# Mutating an antibody Fv against a rhodanese domain-containing protein

The target was a rhodanese domain-containing protein from Bacillales: MVKKITPKELHFMLQGEEKVMVLDVRAEEKFHQFHIEEPNVESCNIPKTTIFGLEESGDELSLPKSREVVVTCTTGNSAAKCADILDRQNYQVILLEGGITAWKEYLKSLEDE

The starting Fv, with heavy and light chains each numbered sequentially: VH: DVQLQESGPGLVKPSQSLSLTCSVTGYSIISGYYWNWIRQFPGNKLEWMGYIDYKGRTGYNPSLKNRVSITRDTSKNQFFLKLNSVTAEDTARYYCTRGFFYFAYWGQGTLVTVSA VL: DIVMTQSQKFMSTSVGDRVSITCKASQNVGSFLAWYQQKPGQSPKLLIYSASSRYTGVPDRFTGSGSGTDFTLTINNMKSEDLADYFCQQSDNTPLTFGAGTKLELK

Predicted complex (target, then binder):
């Protein structure tokens, strides 16, 4: 089972001094419109279709296998599938529960206080 | 070498407003993190007052939100506390801090006395 | 608000002792718990974050333990420089709240 984290847990990680790598598996257009852009985030975009084909293609991704990578999408469903594939390919992956939607809701909840 | 330094008047009269400045060196307040005010009362009780974050978003302790505001001047790398309608119960040492889940960086604190 | 209770306001101890300071949260805060040391005339200094993680430069004689509602800061081999006030703080939910502190004194 791939490890999961909540938006609060991701936010906690971002207070640290080490950068957190975040892989967004949405289409490039959606990534361009919005993605997690926190100062301590290294964002990258690899569409889910590329990852779905990874086991057949045998391609190497531009992702390190020596660092943890937080995987996200809009609501988490596609990211969960991508995370399973990446885990089988020996990437160290963590799933962001609820995806970008949950992240935005979490950040908004901090402002209302 | 991140450093925070509080400044402002040490004496404020009841019903007036308390205004403090936090000057930050070694890190830009728009580059990340949460920038907070925390006060410590006589008897050592600590109270988180609120924050302004790197995007200028604010969050306040509900016990104070009607009286407190936190603002910033990004060109001077400073953030500010304003506390309205003060009473003797607001006498405390006021700290500015960086953090949210834990506070690793604190200023030296400045004593503010509310007295007629 | 989450109330953080440090039931012992004062603790008498001796150099070389093992000292345990407790903190209880009014609701489950997971591991979102920090410990601070404060000496007279100084700002609080972060010792422990995430319940058990030692902050940079903190001696290994300081250890944090617990999760959920019950937390302990332990000082092994107490030194005179460890005489201070100790505060716990939860960060599970806003408003962020602190315990009232435990003052460590010599016998």
């Amino acid at each position: 089972m791939v490890k999961k984290i909540t938006p609060k847990e991701l936010h906690f990680m971002l207070q640290g001094e080490e950068k957190v790598m975040v892989l967004d598996v949405r289409a490039e257009e959606k990534f361009h419109q919005f993605h997690i852009e926190e100062p301590n985030v290294e964002s990258c975009n690899i569409p889910k279709t590329t990852i779905f084909g990874l086991e057949e293609s045998g391609d190497e991704l531009s992702l390190p296998k020596s660092r943890e990578v937080v995987v996200t999408c809009t609501t988490g469903n596609s990211a969960a599938k991508c995370a399973d594939i990446l885990d089988r390919q020996n990437y160290q992956v963590i799933l962001l529960e609820g995806g970008i939607t949950a992240w935005k809701e979490y950040l908004k909840s901090l402002e209302d206080e | 070498d991140v450093q925070l330094q509080e400044s402002g008047p040490g004496l404020v009269k009841p019903s007036q407003s308390l205004s403090l400045t936090c000057s930050v060196t070694g890190y830009s307040i728009i580059s990340g993190y949460y920038w907070n005010w925390i006060r410590q009362f006589p008897g050592n009780k600590l109270e988180w007052m609120g924050y302004i974050d790197y995007k200028g978003r604010t969050g306040y302790n509900p016990s104070l939100k009607n009286r407190v505001s936190i603002t910033r001047d990004t060109s001077k790398n400073q953030f500010f506390l304003k506390l309205n309608s003060v009473t003797a119960e607001d006498t405390a040492r006021y700290y500015c801090t960086r953090g949210f889940f834990y506070f690793a960086y604190w200023g030296q604190g400045t004593l503010v006395t509310v007295s007629a | 608000d989450i109330v953080m209770t440090q039931s012992q306001k004062f603790m008498s101890t001796s150099v070389g002792d093992r000292v345990s300071i407790t903190c209880k949260a009014s609701q489950n805060v997971g591991s979102f718990l920090a410990w601070y040391q404060q000496k007279p005339g100084q700002s609080p200094k972060l010792l422990i974050y995430s319940a058990s993680s030692r902050y940079t430069g903190v001696p290994d004689r300081f250890t944090g333990s617990g999760s959920g509602t019950d937390f302990t800061l332990t000082i092994n081999n107490m030194k005179s420089e460890d005489l201070a006030d100790y505060f716990c703080q939860q960060s599970d939910n806003t408003p962020l709240t602190f315990g009232a502190g435990t003052k460590l004194e010599l016998k």

All structures were computer models, and effects on binding were predicted from them rather than measured.

## Heavy G32S and Y33F

Heavy G32S and Y33F, both in CDR-H1, left predicted affinity about level. The serine rested against target P39, which glycine had only grazed, and phenylalanine kept the tyrosine's contact with target Q15. Other side chains closed around Q15, but CDR-H3 lost its backbone hydrogen bonds there, perhaps an even trade. The starting Fv remained the working design.

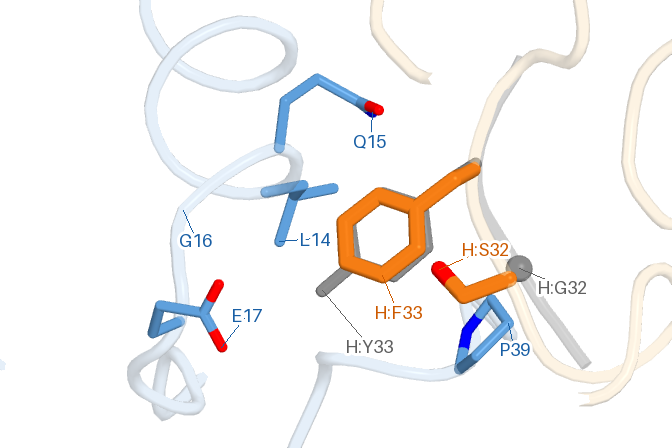
Heavy Y33F and G32S near target Q15 and P39, with old side chains gray, new ones orange and target residues blue. These views use one predicted model apiece and draw its polar contacts as dashes; some don't hold up in repeat predictions, and the text doesn't count them.

## Light S50G

With light S50G in CDR-L2, the candidate came out ahead in the prediction and became the working design. Removing the serine side chain loosened contact with F12, on a target helix, while heavy R98 gained a salt bridge to target E17. The benefit may therefore have come from a shift in the overall fit.

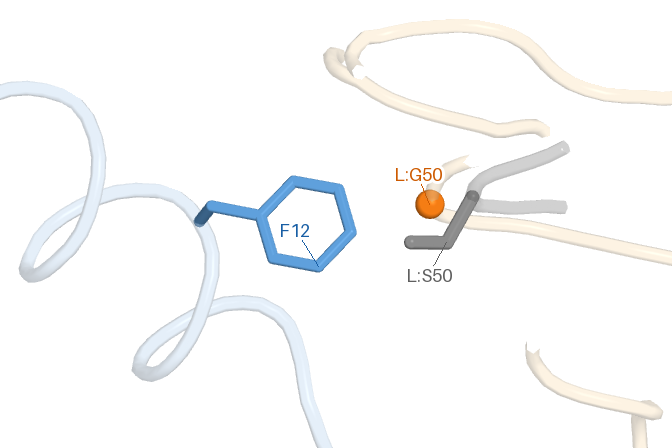
Light S50G beside target F12.

## Heavy S31I, Y33E and F103L, with light G50S

Combining heavy S31I, Y33E and F103L with the reversal light G50S made predicted affinity fall sharply. No reliable bound arrangement emerged, so the new contacts were unknown. Heavy Y33 had lain against target Q15 and hydrogen-bonded to the backbone of target G16, a role glutamate might fill poorly, but no single mutation could be blamed.

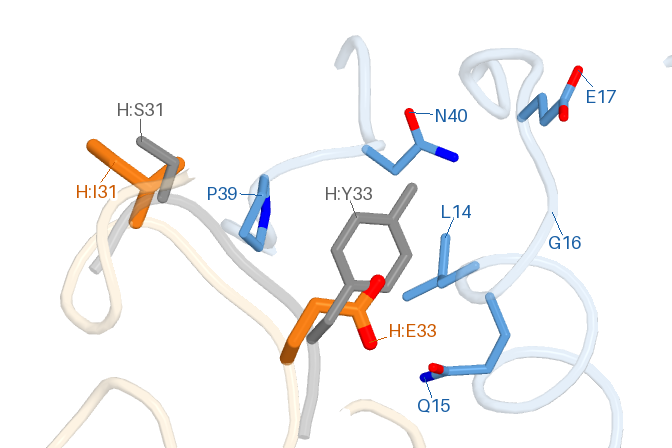
Heavy Y33E and S31I near target Q15, G16, E17 and P39.

## Light G50L

Light G50L made little difference to the prediction, and glycine stayed. Leucine made fuller contact with target F12, but target Q15 lost its hydrogen bond to the heavy F100 backbone and its packing with heavy Y102. Since bulky leucine matched glycine, lack of room was an unlikely explanation for glycine's advantage over serine.

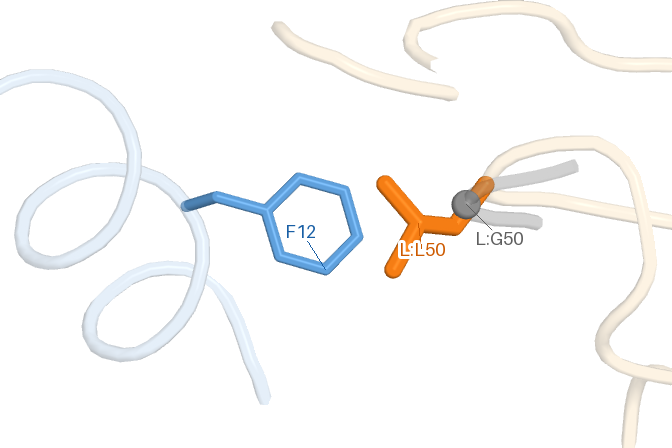
Light G50L beside target F12.

## Heavy G32S, Y51I, Y54H and F100I

The candidate carrying heavy G32S, Y51I, Y54H and F100I was expected to be a weaker binder. In CDR-H2, replacing the tyrosines removed hydrogen bonds from Y51 to the target L110 backbone and from Y54 to target E38. In CDR-H3, isoleucine lost the ring's contact with target H11. Together these losses probably outweighed the serine's closer fit against target P39.

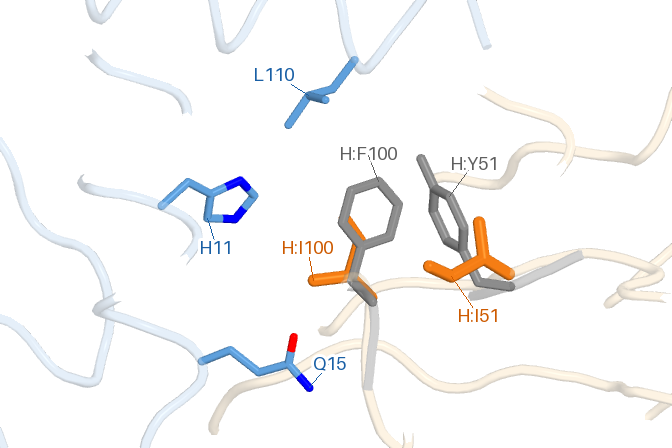
Heavy F100I and Y51I with target H11, Q15 and L110.

## Heavy T58A and light T94S

After heavy T58A in CDR-H2 and light T94S in CDR-L3, predicted affinity rose, and both were carried forward. Heavy T58 had skimmed target D112 and light T94 had had no steady partner; their smaller replacements each just reached target E113. Heavy Y51 also lost its hydrogen bond to target L110. These contacts did not explain the gain.

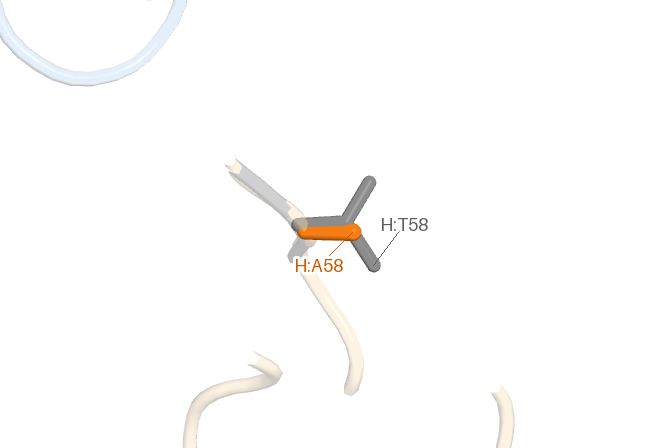
Heavy T58A, with no target residue near enough to be drawn.

## Heavy Y33V and Y60G, with light F32D and Y49K

Heavy Y33V and Y60G, together with light F32D and Y49K, put the candidate far behind in the prediction. The complex could not be modelled with confidence. Each mutation removed an aromatic ring: heavy Y33 had covered target Q15, heavy Y60 had brushed target E113, and both light residues had met target F12. Losing so much packing surface was a plausible cause.

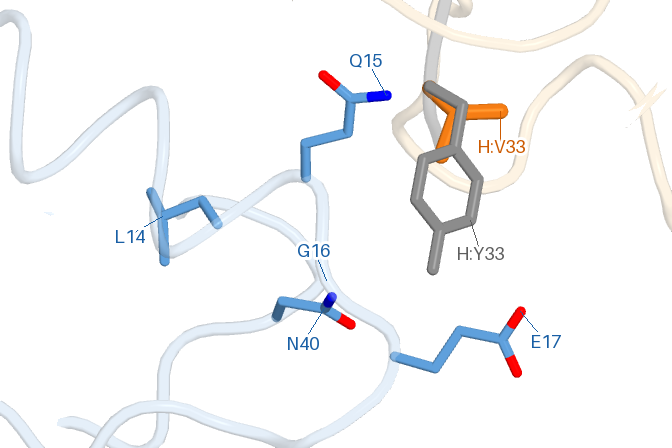
Heavy Y33V, laid onto the earlier design's pose, near target Q15, G16 and N40.

## Heavy Y102V

On its own, heavy Y102V in CDR-H3 lowered predicted affinity. Tyrosine had pressed against target F12 and Q15 and bonded to Q15 through its backbone, whereas valine scarcely reached F12. Neighboring heavy F101 also exchanged its backbone bond to target Q15 for packing. The short, branched side chain seemed unable to span this face of the helix.

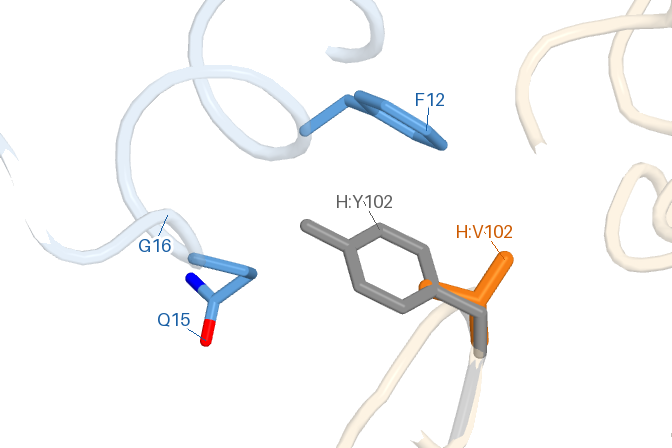
Heavy Y102V with target F12, Q15 and G16.

## Heavy S31P, Y33E and F101H, with light G50N

With heavy S31P, Y33E and F101H plus light G50N, the Fv was expected to be a much weaker binder. Glutamate lost the tyrosine's hold on target Q15 and G16. Histidine gained a hydrogen bond to target H11 but left target K8, asparagine met target F12, and proline stayed peripheral. Target E17 lost its bonds to heavy R98 and Y105, suggesting that a looser grip on this target loop contributed.

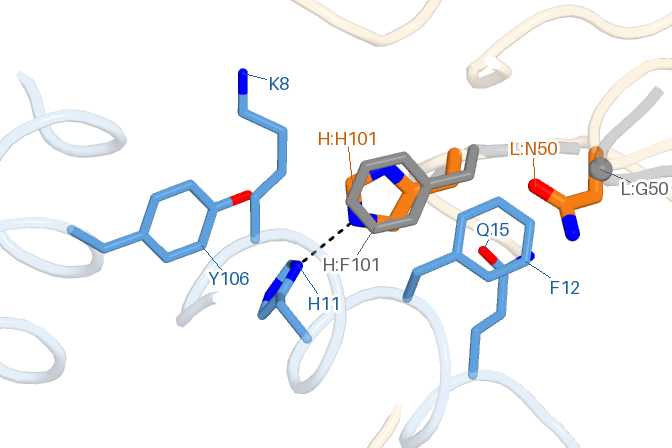
Heavy F101H and light G50N with target K8, H11, F12 and Q15.

## Heavy F101S and light D92F

Pairing heavy F101S with light D92F caused a large fall in predicted affinity. Serine kept contact with target F12 and the backbone bond to target Q15, but no longer reached target K8 and H11. In CDR-L3, phenylalanine kept the backbone bond to K8 without aspartate's salt bridge. That lysine thus lost both packing and a charge partner, and either might have mattered.

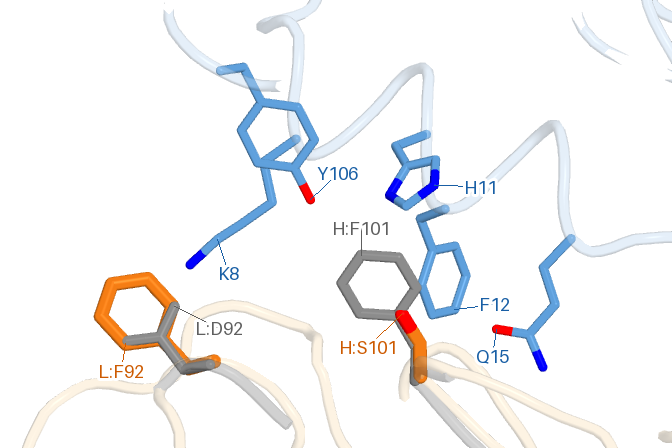
Heavy F101S and light D92F with target K8, H11, F12 and Q15.

## Heavy Y33G, F100Y and F101S, with light S94T

Heavy Y33G, F100Y and F101S, with the reversal light S94T, came out far behind in the prediction. The model found no dependable placement for this Fv. The heavy F100 and light S94 changes were chemically mild, so suspicion fell on losing the rings of heavy Y33 and F101, which between them had covered target K8, H11, F12 and Q15.

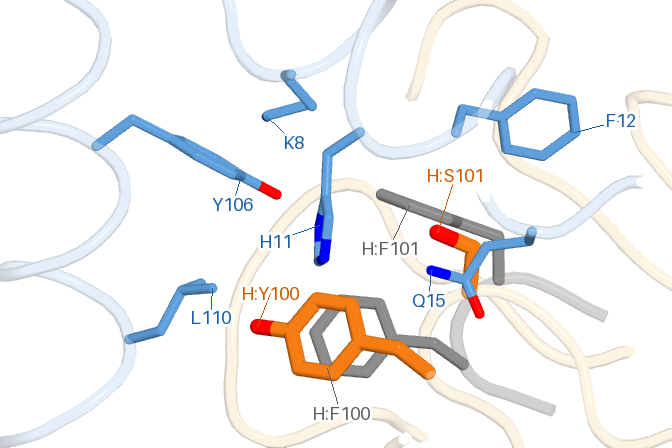
Heavy F100Y and F101S near target K8, H11, F12, Q15 and L110.

## Light S53N and D92Y

Light S53N and D92Y roughly tied with the working design in the prediction and were not kept. Light position 53, in CDR-L2, had no steady partner before or after. Tyrosine preserved the backbone bond to target K8 and gave up the salt bridge. That bridge therefore looked dispensable, pointing to heavy F101S as the likelier problem in its pairing with light D92F.

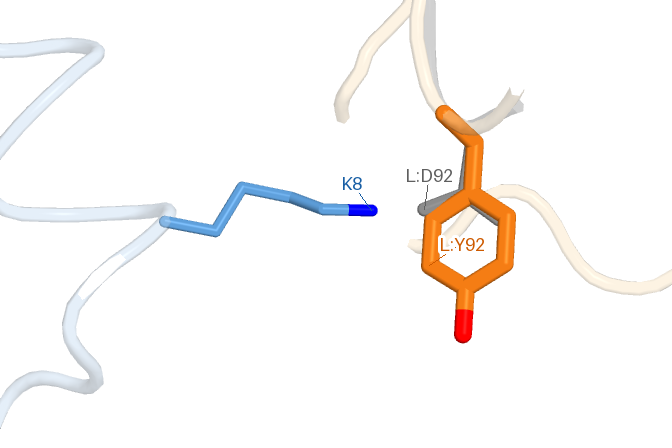
Light D92Y beside target K8.

## Light G30E, G50S, D92Y and S94T

When light G30E and D92Y joined the reversals G50S and S94T, predicted affinity fell steeply. The new CDR-L1 glutamate sat close to target E9, where like charges could repel, and the salt bridge to target K8 disappeared. Serine returned to target F12, and threonine lost the faint touch on target E113. Repulsion, the undoing of earlier mutations, or both could have been responsible.

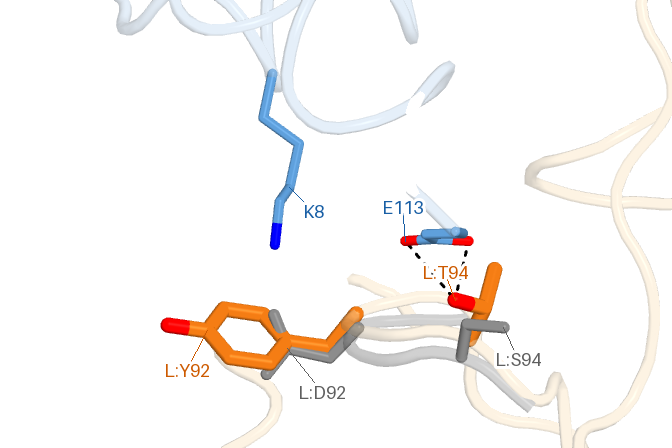
Light D92Y and S94T with target K8 and E113.

## Light G30E, Y49K, D92Y and N93K

The candidate with light G30E, Y49K, D92Y and N93K was expected to be a stronger binder and became the working design. This time light E30 had no steady target contact, nor did light K93. The framework lysine at light 49 lay against target F12 as tyrosine had, presumably using its hydrocarbon stem. Light Y92 kept the backbone bond to target K8 without the salt bridge.

Around target Q15, heavy Y34, F100 and F101 gained packing, while heavy F101 lost its backbone bond and heavy Y102 let go. This rearrangement, or the added positive charge facing an acidic target, may have helped, but no mutation was isolated.

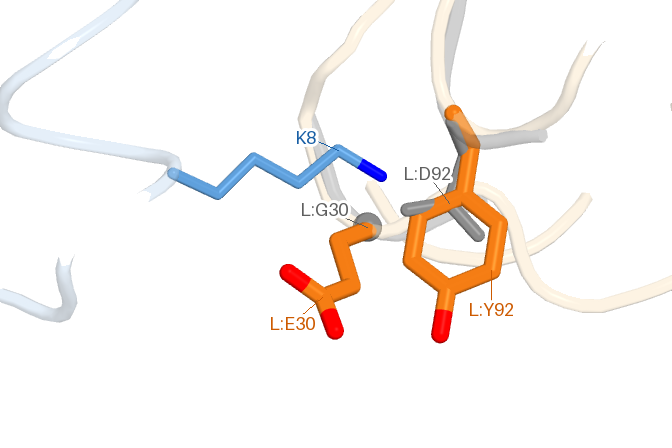
Light D92Y and G30E with target K8.

## Heavy F100P and Y102F

Heavy F100P and Y102F, both in CDR-H3, came out behind in the prediction. Proline kept contact with target Q15 but not target H11. Heavy Y34 lost its hydrogen bond to H11, as did heavy Y33 to target N40. Phenylalanine still covered target F12, and the loop gained backbone bonds to target Q15, which apparently did not compensate.

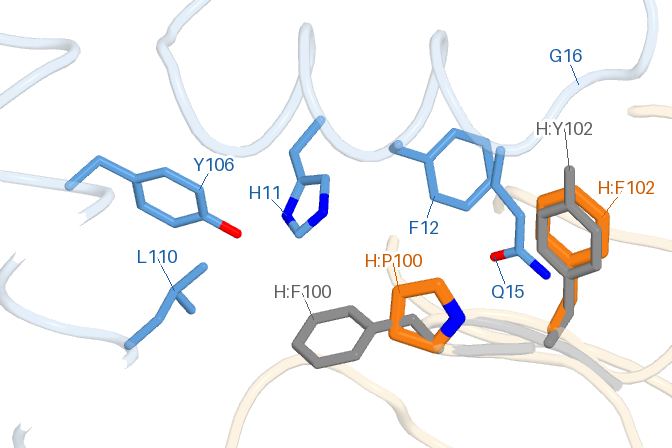
Heavy Y102F and F100P with target H11, F12 and Q15.

## Heavy R98Y and light Y92L

With heavy R98Y and light Y92L, predicted affinity dropped a long way. No trustworthy complex was obtained. At the base of CDR-H3, neutral tyrosine could not reproduce arginine's salt bridge to target E17, whereas leucine could in principle keep the light Y92 backbone bond to target K8. Losing arginine was thus the likelier cause, though it was not tested alone.

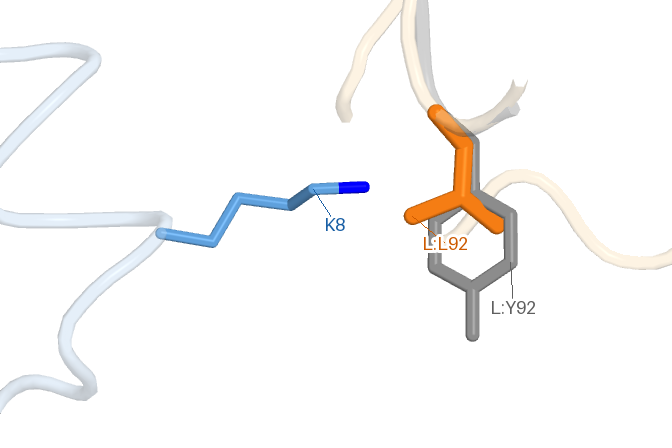
Light Y92L near target K8.

## Heavy Y51R

Heavy Y51R in CDR-H2 left predicted affinity essentially unchanged and was not adopted. Tyrosine had no steady partner by this stage, and arginine formed a salt bridge to E113, the target's last residue. A charge pair at a probably mobile, wet chain end may return little more than it costs to form.

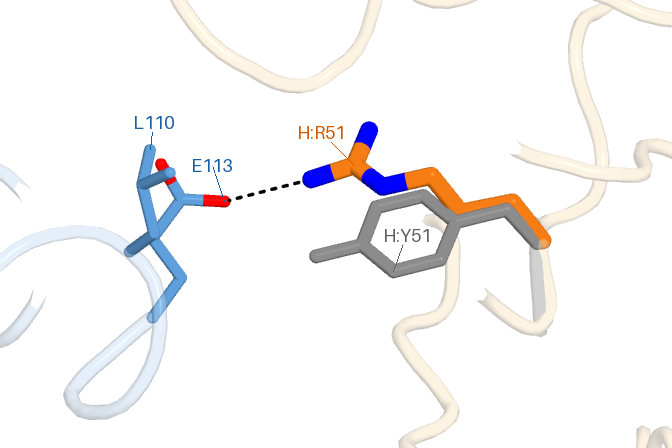
Heavy Y51R with target L110 and E113.

## The resulting design

The best design overall carried heavy T58A and light G30E, Y49K, S50G, D92Y, N93K and T94S. Its interface was modelled confidently, and it was expected to be a far stronger binder than the starting Fv.

Its sequence was: VH: DVQLQESGPGLVKPSQSLSLTCSVTGYSIISGYYWNWIRQFPGNKLEWMGYIDYKGRAGYNPSLKNRVSITRDTSKNQFFLKLNSVTAEDTARYYCTRGFFYFAYWGQGTLVTVSA VL: DIVMTQSQKFMSTSVGDRVSITCKASQNVESFLAWYQQKPGQSPKLLIKGASSRYTGVPDRFTGSGSGTDFTLTINNMKSEDLADYFCQQSYKSPLTFGAGTKLELK

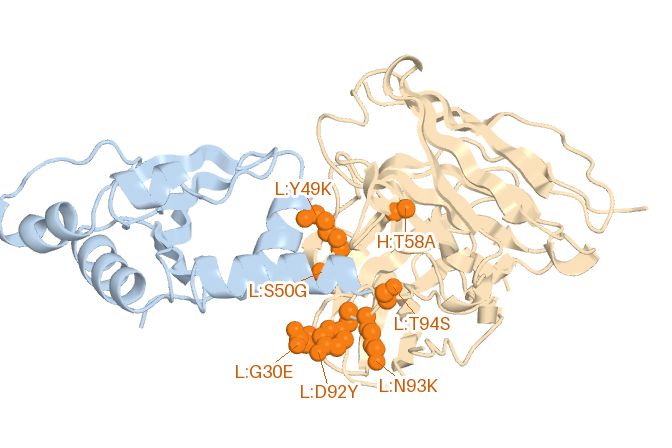
The final complex, with the target pale blue, the binder pale orange and side chains that differ from the start as orange spheres.

## What this target wants from a binder

The predictions favored aromatic cover over the target helix bearing K8, H11, F12 and Q15, supplied by heavy Y33, Y34, F100, F101 and Y102 and light F32. The clearest evidence was at heavy 102, where valine alone lowered predicted affinity. On the target's loops, the favored design used polar partners: heavy R98 and Y105 for E17, heavy Y54 for E38, and heavy Y33 for G16 and N40.

The light chain allowed more variety. Position 92 bonded through its backbone and accepted aspartate or tyrosine, position 50 did as well with leucine as with glycine, and position 49 accepted lysine in one combination. Salt bridges to target K8 and E113 appeared to add little.

The predictions disfavored candidates that put small or acidic residues in place of the central rings, lost the pairing with target E17, or brought a negative charge close to target E9. Most of those changes came in groups, so their individual costs remained inferences.